Designing a minibinder against a KTSC domain-containing protein

The target was a KTSC domain-containing protein from Pseudomonadota.

Target sequence: MATVEKSRWQAATELLSREIHGQPARLEVASLRIGDQIEAEWSPLRGITYDPKDDLFEFQFEDVDHLVRHPRTFAVREREGLADSLAVVDDEGAEHIVQFREPFPLPPTPV

Starting binder sequence: SLEEEKKALLNFLNYVPEEYRRALYFFINFAFNVLTGNTSVEYRFTEKARKLMREFFEEYPDSDDPAYLELKRLYDKYLR

A model of the two together, with the target as the first chain:
């Protein structure tokens, strides 16, 4: 996992969204309090955004926007040169994990 | 149990026309996260999903199926 500095979250999510472009993704929310919950099962993910004014991270699926308020961390997992998942930890310590069906190379500009 | 009730509603989706299934799937997840007090999961339904759910309940009214009736009760309570 490579963490992204918070000052770069808005720009990073914009770049990543260009690679995501509606591909299927799986969303899991995990914490010690609630265990592992699958919230989306290979559903079209249009993109992701971070709004610094509201301190709000969104996973924009075709049917829902999944909202994470006051996120603490944002990280991308790269395997063999491809981004295959990302994780956002919320202010209660729950981890929101997205897996991509179609892993993609990170943009040439560092996030 | 709430887990058994959620599973029954998810199984009911197998009898729902395909075009409505994914929107209703997300709604079932949303409703049961609210019922179990899971504050880490928050959804905002897109206009497309809201339209599909409205169309489903308007086109398929008055079923006697207990799963349909429970799903409609939750829909009327949380989205209407």
């Amino acid at each position: 996992m490579a963490t992204v500095e918070k000052s770069r979250w808005q720009a990073a999510t914009e770049l990543l969204s260009r690679e995501i472009h509606g591909q299927p993704a799986r969303l899991e929310v995990a914490s010690l309090r609630i265990g592992d919950q699958i919230e989306a099962e290979w559903s079209p993910l249009r993109g992701i955004t971070y709004d610094p004014k509201d301190d709000l991270f969104e996973f924009q699926f075709e049917d829902v926007d999944h909202l994470v308020r006051h996120p603490r961390t944002f990280a991308v997992r790269e395997r063999e040169g491809l981004a295959d998942s990302l994780a956002v930890v919320d202010d209660e310590g729950a981890e929101h994990i997205v897996q991509f069906r179609e892993p993609f190379p990170l943009p040439p500009t560092p996030v | 149990s709430l887990e058994e009730e959620k599973k029954a509603l998810l199984n009911f989706l197998n009898y729902v026309p395909e075009e409505y299934r994914r929107a209703l799937y997300f709604f079932i997840n949303f409703a049961f996260n609210v019922l179990t007090g899971n504050t880490s999961v928050e959804y905002r339904f897109t206009e497309k999903a809201r339209k599909l759910m409205r169309e489903f309940f308007e086109e398929y009214p008055d079923s006697d199926d207990p799963a349909y009736l429970e799903l409609k009760r939750l829909y009327d309570k949380y989205l209407r």

All structures and changes in binding described here were computed, and none was measured.

The first candidate carried the swaps N14K, R22S, Y43L and Y75F. Binder R22 lay against target P44 and formed salt bridges with target E62 and D63, while binder Y43 hydrogen-bonded to target E39 and touched target V64 and H66. The other two made no steady contact. With these swaps, the binder was predicted to grip about as tightly as the starting design, which remained the parent. S22 hydrogen-bonded to target D63, and L43 kept only target V64. The contacts did not explain why the losses cost so little.

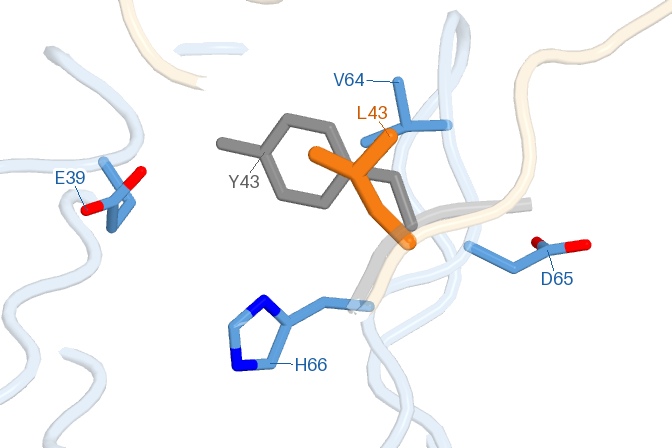
Y43L beside target E39, V64 and H66, with the old side chain gray, the new one orange and target residues blue. The close-ups each come from a single predicted structure, whose polar contacts are dashed; the discussion ignores those that don't recur across predictions.

Next came Y25H, S40E and E42D. Binder Y25 grazed the target, S40 hydrogen-bonded to target E92, and E42 paired backbones with target L67 and bridged to target R69. This form performed better than the parent in prediction and replaced it. H25 made no steady contact, and D42 kept the old ones. E40, in a binder loop, hydrogen-bonded to target S31, bridged to target R33 and touched target I34 and A94. That anchoring probably helped, though no swap was isolated.

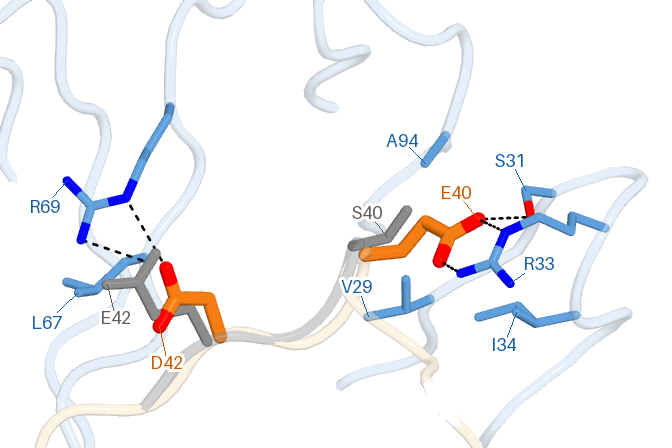
S40E and E42D with target S31, R33, I34, L67 and R69.

Another candidate altered the binder's strand at D42 and Y43, along with K48, which formed a salt bridge with target E62. D42S, Y43E and K48A: a far worse predicted binder. It could not be placed reliably on the target. Lost salt bridges, or a glutamate near target E39, may have been responsible.

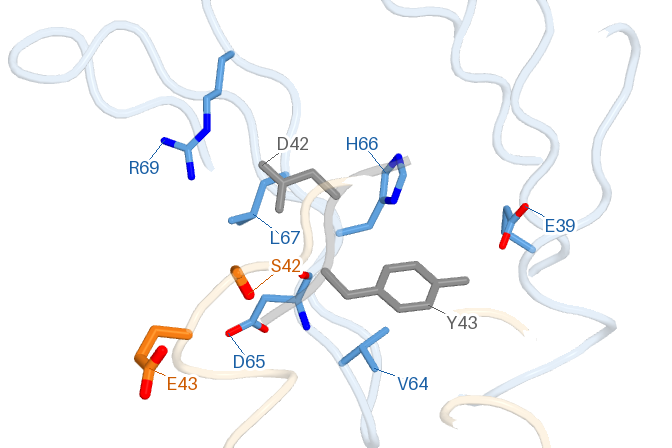
Y43E and D42S laid onto the parent's pose, near target E39, H66 and R69.

N38I, Y43I and T46K followed. Binder N38 touched target I34, Y43 bonded to target E39, and T46 hydrogen-bonded to the target backbone at E62 and D63. Once these swaps were made, the modelled grip was far looser than the parent's. No dependable arrangement emerged, so the blame could not be divided.

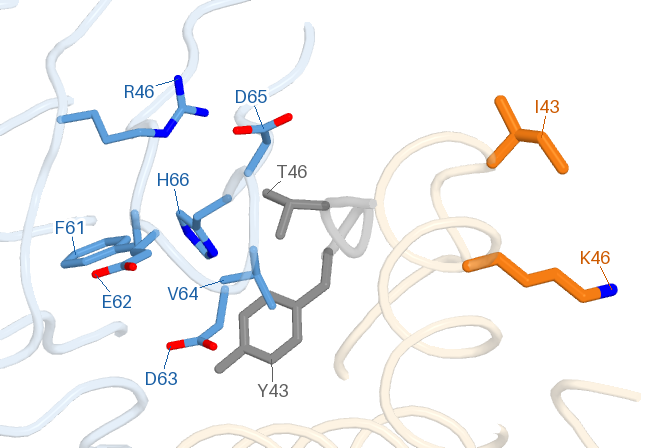
T46K and Y43I laid onto the parent's pose, along target E62 to H66.

R22G, E40S and D42E changed the binder's salt-bridge partners for target E62 and D63, R33, and R69, respectively. This form was predicted to perform worse than the parent. G22 only brushed target D63, S40 turned to target D90 and E92, and E42 kept the same partners. Lost charge pairing at binder positions 22 and 40 was the likely cost.

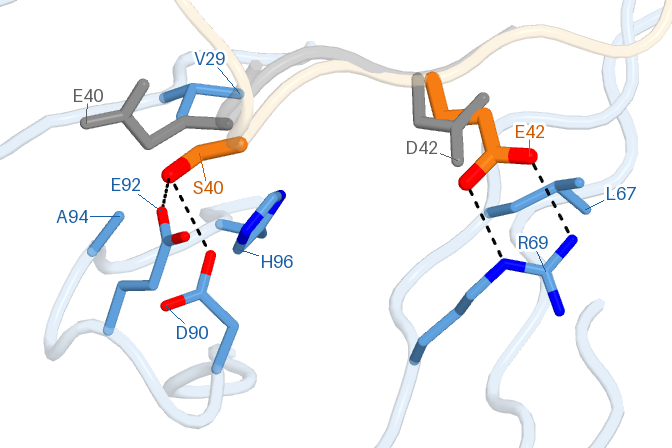
E40S and D42E with target L67, R69, D90 and E92.

The next candidate again changed binder Y43 and T46, plus A23, which grazed target D63, and F45, which rested on target V64. A23R, Y43K, F45Y and T46K: a much worse binder in the computation. Its position was too uncertain to read contacts from, though losing the threonine's hydrogen bonds may have contributed.

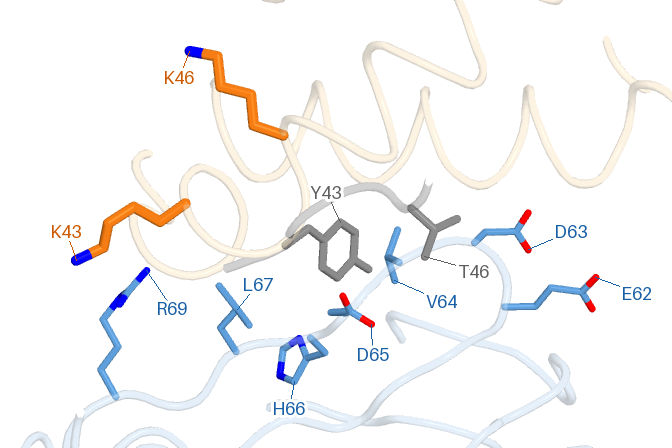
T46K and Y43K laid onto the parent's pose, along target E62 to L67.

R22K alone replaced the arginine that lay against target P44 and bridged to target E62 and D63. With this swap, the binder was expected to hold far more loosely than the parent. K22 merely skimmed target S43, P44 and D63. Positive charge was apparently not enough, perhaps because lysine lacks arginine's reach and broad hydrogen-bonding tip.

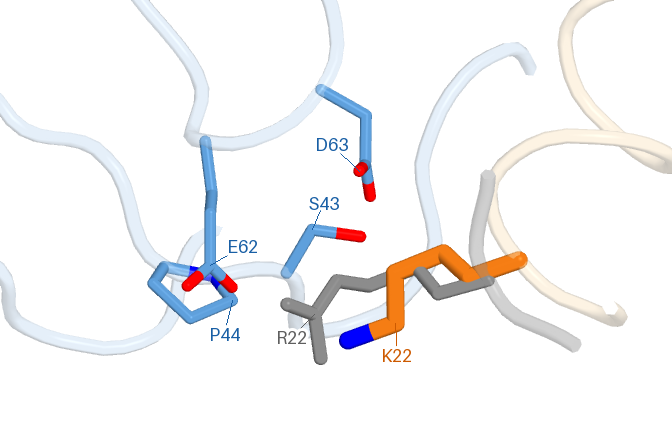
R22K with target S43, P44, E62 and D63.

Y43Q removed the strand tyrosine that bonded to target E39 and leaned on target V64 and H66. Against the target, this form was predicted to outperform the parent, and it became the new one. Q43 gave up target E39, still touched target V64 and H66, and gained a hydrogen bond to that histidine. A slimmer, neutral polar side chain seemed to suit the site.

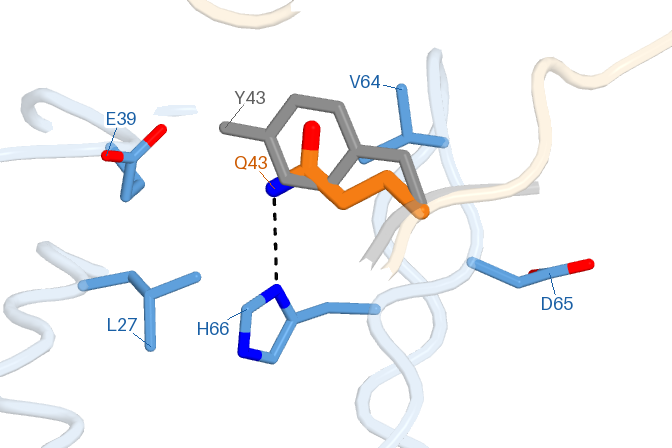
Y43Q with target E39, V64 and H66.

Then came F26H, V34I, D42E and A49G. Binder F26 lay across target A40, S43, D63 and V64, V34 had no steady contact, D42 held target L67 and R69, and A49 touched target D63. The prediction: a better binder, so all four swaps were carried forward. H26 covered much the same patch and hydrogen-bonded to target S43, E42 now also rested against target R69, and G49 hardly met the target. The added contacts may have helped, but no single swap could be credited.

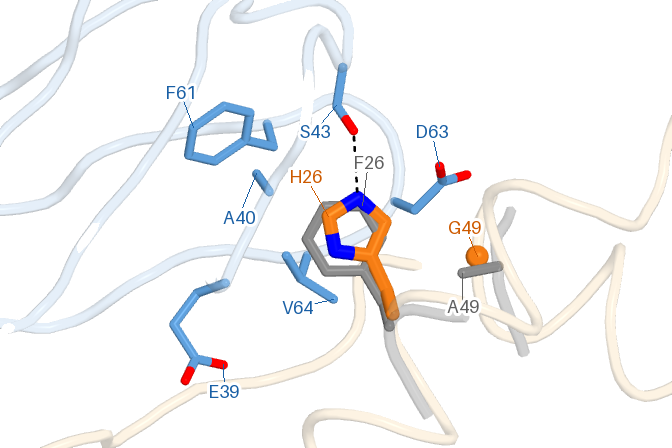
F26H and A49G with target A40, S43, D63 and V64.

R22A, F27L and Q43L replaced the arginine bridging to target E62 and D63, a phenylalanine without steady contact, and the glutamine bonded to target H66. Once they were made, the predicted grip was far looser than the parent's. A22 scarcely reached the target, L27 stayed out of contact, and L43 touched target V64 and H66 without a hydrogen bond. Nonpolar contact probably could not repay the lost polar interactions.

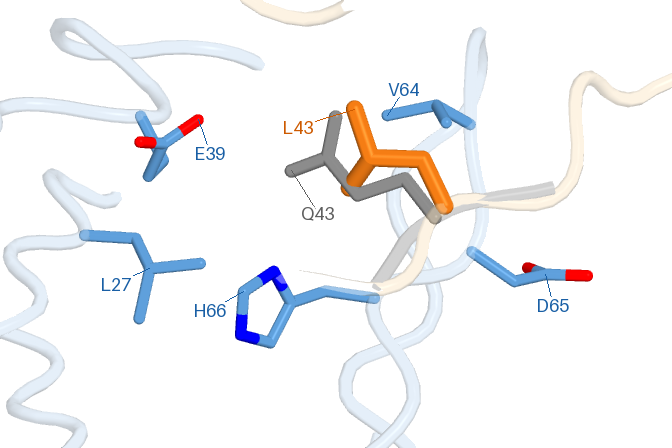
Q43L with target E39, V64 and H66.

N33Y, E40D and L52R came together. Binder N33 hydrogen-bonded to target E39, E40 held target S31 and R33, and L52 grazed target D63. This form performed far worse than the parent in the model. Y33 kept the hydrogen bond and R52 gained salt bridges to target E62 and D63, but D40 left its partners and sat near target D90 and E92. Repulsion between these acids was a plausible cause.

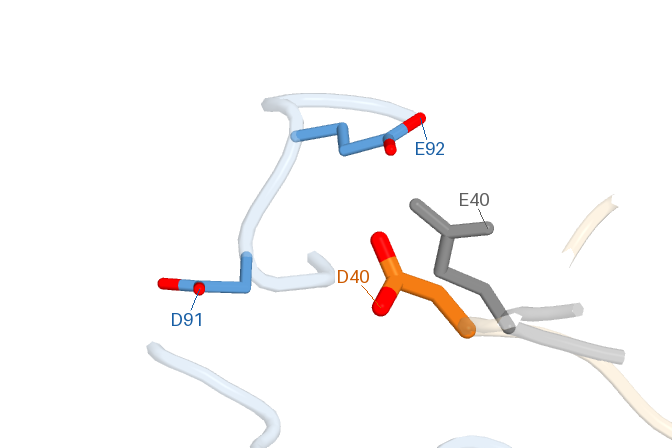
E40D near target D91 and E92, with the parent laid onto the new pose.

Another candidate changed binder R22, along with N29, which bonded to the backbone of target E39, and R44, which bridged to target E58 and D65. R22N, N29M and R44Y: a worse predicted binder. N22 touched target S43, M29 touched target E39, and Y44 kept its backbone pairing with target D65. Both arginines' salt bridges were gone, which likely mattered on this acidic surface.

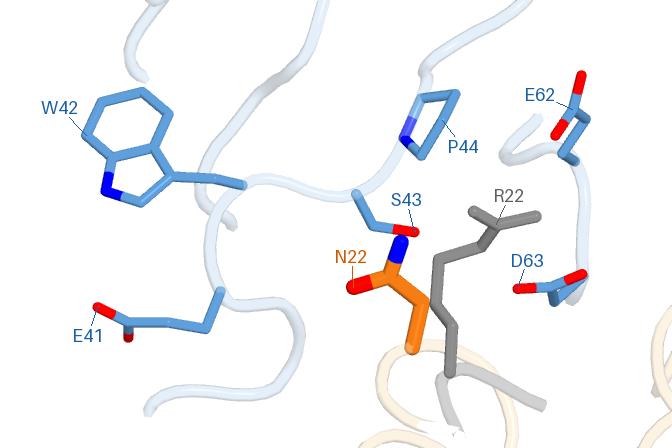
R22N with target S43, P44, E62 and D63.

H26I, N38L, V41K and K48R followed. Binder H26 bonded to target S43, N38 touched target I34, V41 rested on target V29 and E39, and K48 paired with target E62. With these swaps, the binder was predicted to grip far more weakly than the parent. It found no reliable placement, which left the cause unresolved.

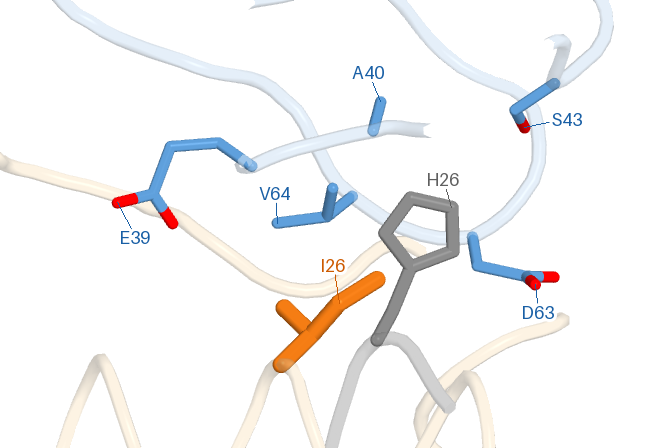
H26I with target A40, S43, D63 and V64.

A23H enlarged a binder helix residue that only brushed target D63. This form was computed to perform worse than the parent. H23 hydrogen-bonded to target D63, but neighbouring binder R22 lost its salt bridge to that residue. The new contact may have displaced a more useful one.

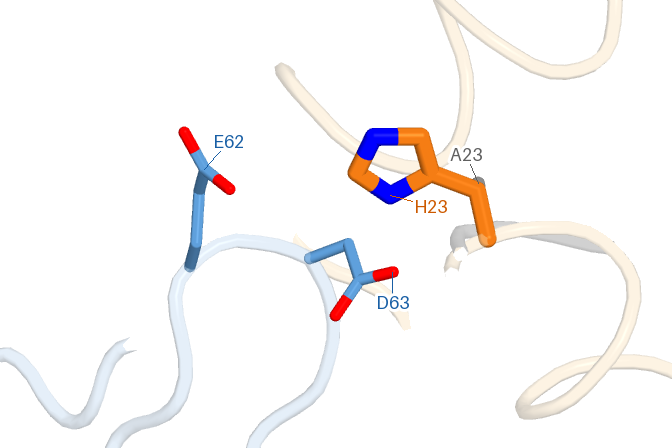
A23H beside target E62 and D63.

The next swap fell on binder T46, the loop residue bonded to the backbone of target E62 and D63 and nestled against target V64. T46R: a far worse binder by prediction. No trustworthy placement resulted, as with both candidates containing T46K. The site probably needed threonine's small size and hydroxyl group, which long basic side chains lack.

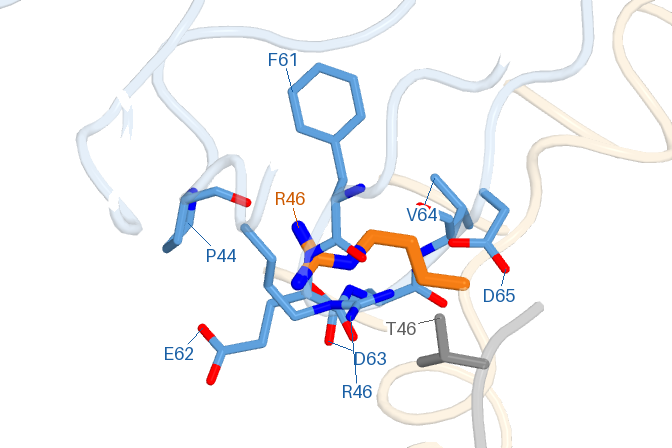
T46R laid onto the parent's pose, near target E62, D63 and V64.

G49Y put a ring where the binder's glycine had only skimmed target E62 and D63. Once it was made, the expected grip was far looser than the parent's. Y49 pressed on target D63, while the binder's loop lost contacts from G37 to target R33 and from E40 to target I34. The added bulk may have shifted the whole binder.

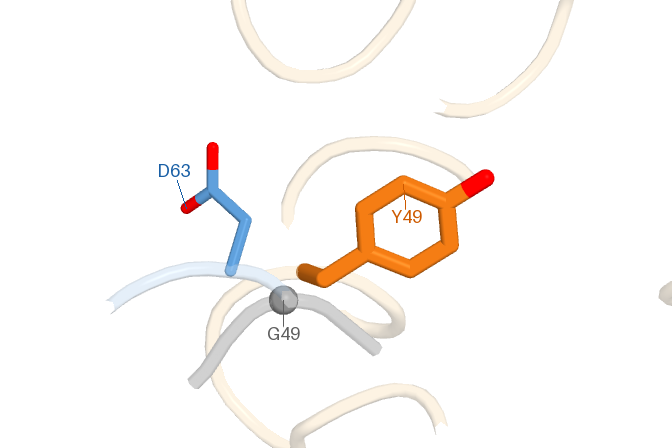
G49Y beside target D63.

K48R alone replaced the lysine paired with target E62. This form was predicted to perform on a par with the parent, which was kept. R48 bridged to target E62 and D63, while binder R22 lost its bridges to both. One arginine seemed simply to take over from the other.

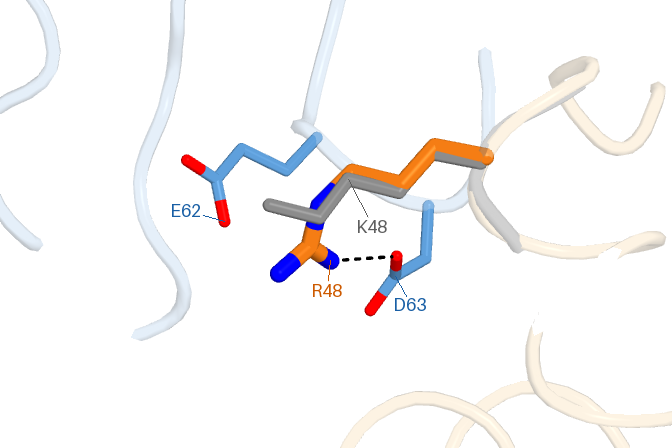
K48R beside target E62 and D63.

The best design overall was the ninth candidate, with a confidently modelled interface and far better predicted binding than the start. It carried Y25H, F26H, V34I, S40E, Y43Q and A49G, with position 42 back at its original glutamate.

Final binder sequence: SLEEEKKALLNFLNYVPEEYRRALHHFINFAFNILTGNTEVEQRFTEKGRKLMREFFEEYPDSDDPAYLELKRLYDKYLR

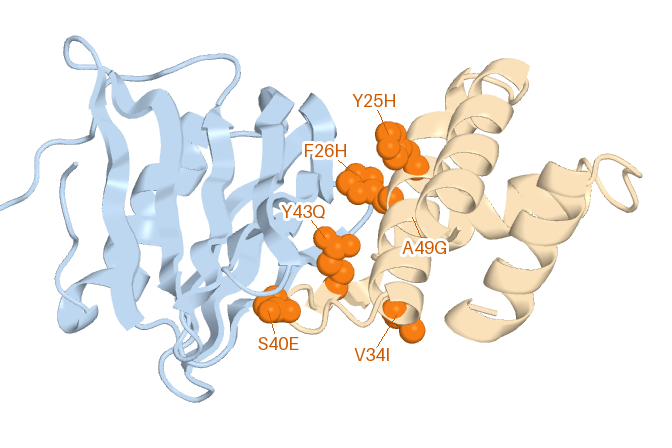
The final complex, with the target pale blue, the binder pale orange and side chains that differ from the start as orange spheres.

The predictions favored a binder whose strand, at positions 42 to 44, paired backbones with target L67 and D65. Along it they favored an acid at 42 facing target R69, glutamine at 43 bonding to target H66, and arginine at 44 facing target E58 and D65. In the preceding binder loop, glutamate at 40 reached target S31 and R33, which serine and aspartate did not. On the binder's helix, histidine at 26 bonded to target S43, and asparagines at 29 and 33 to target E39. Of these choices, only Q43 was tested alone.

Around target E62 and D63, the predictions favored threonine at binder position 46, arginine at 22, either lysine or arginine at 48, and small residues at 23 and 49. They argued against long basic side chains at 46, lysine at 22, and rings at 23 or 49, where a new contact with target D63 came with losses elsewhere in the interface.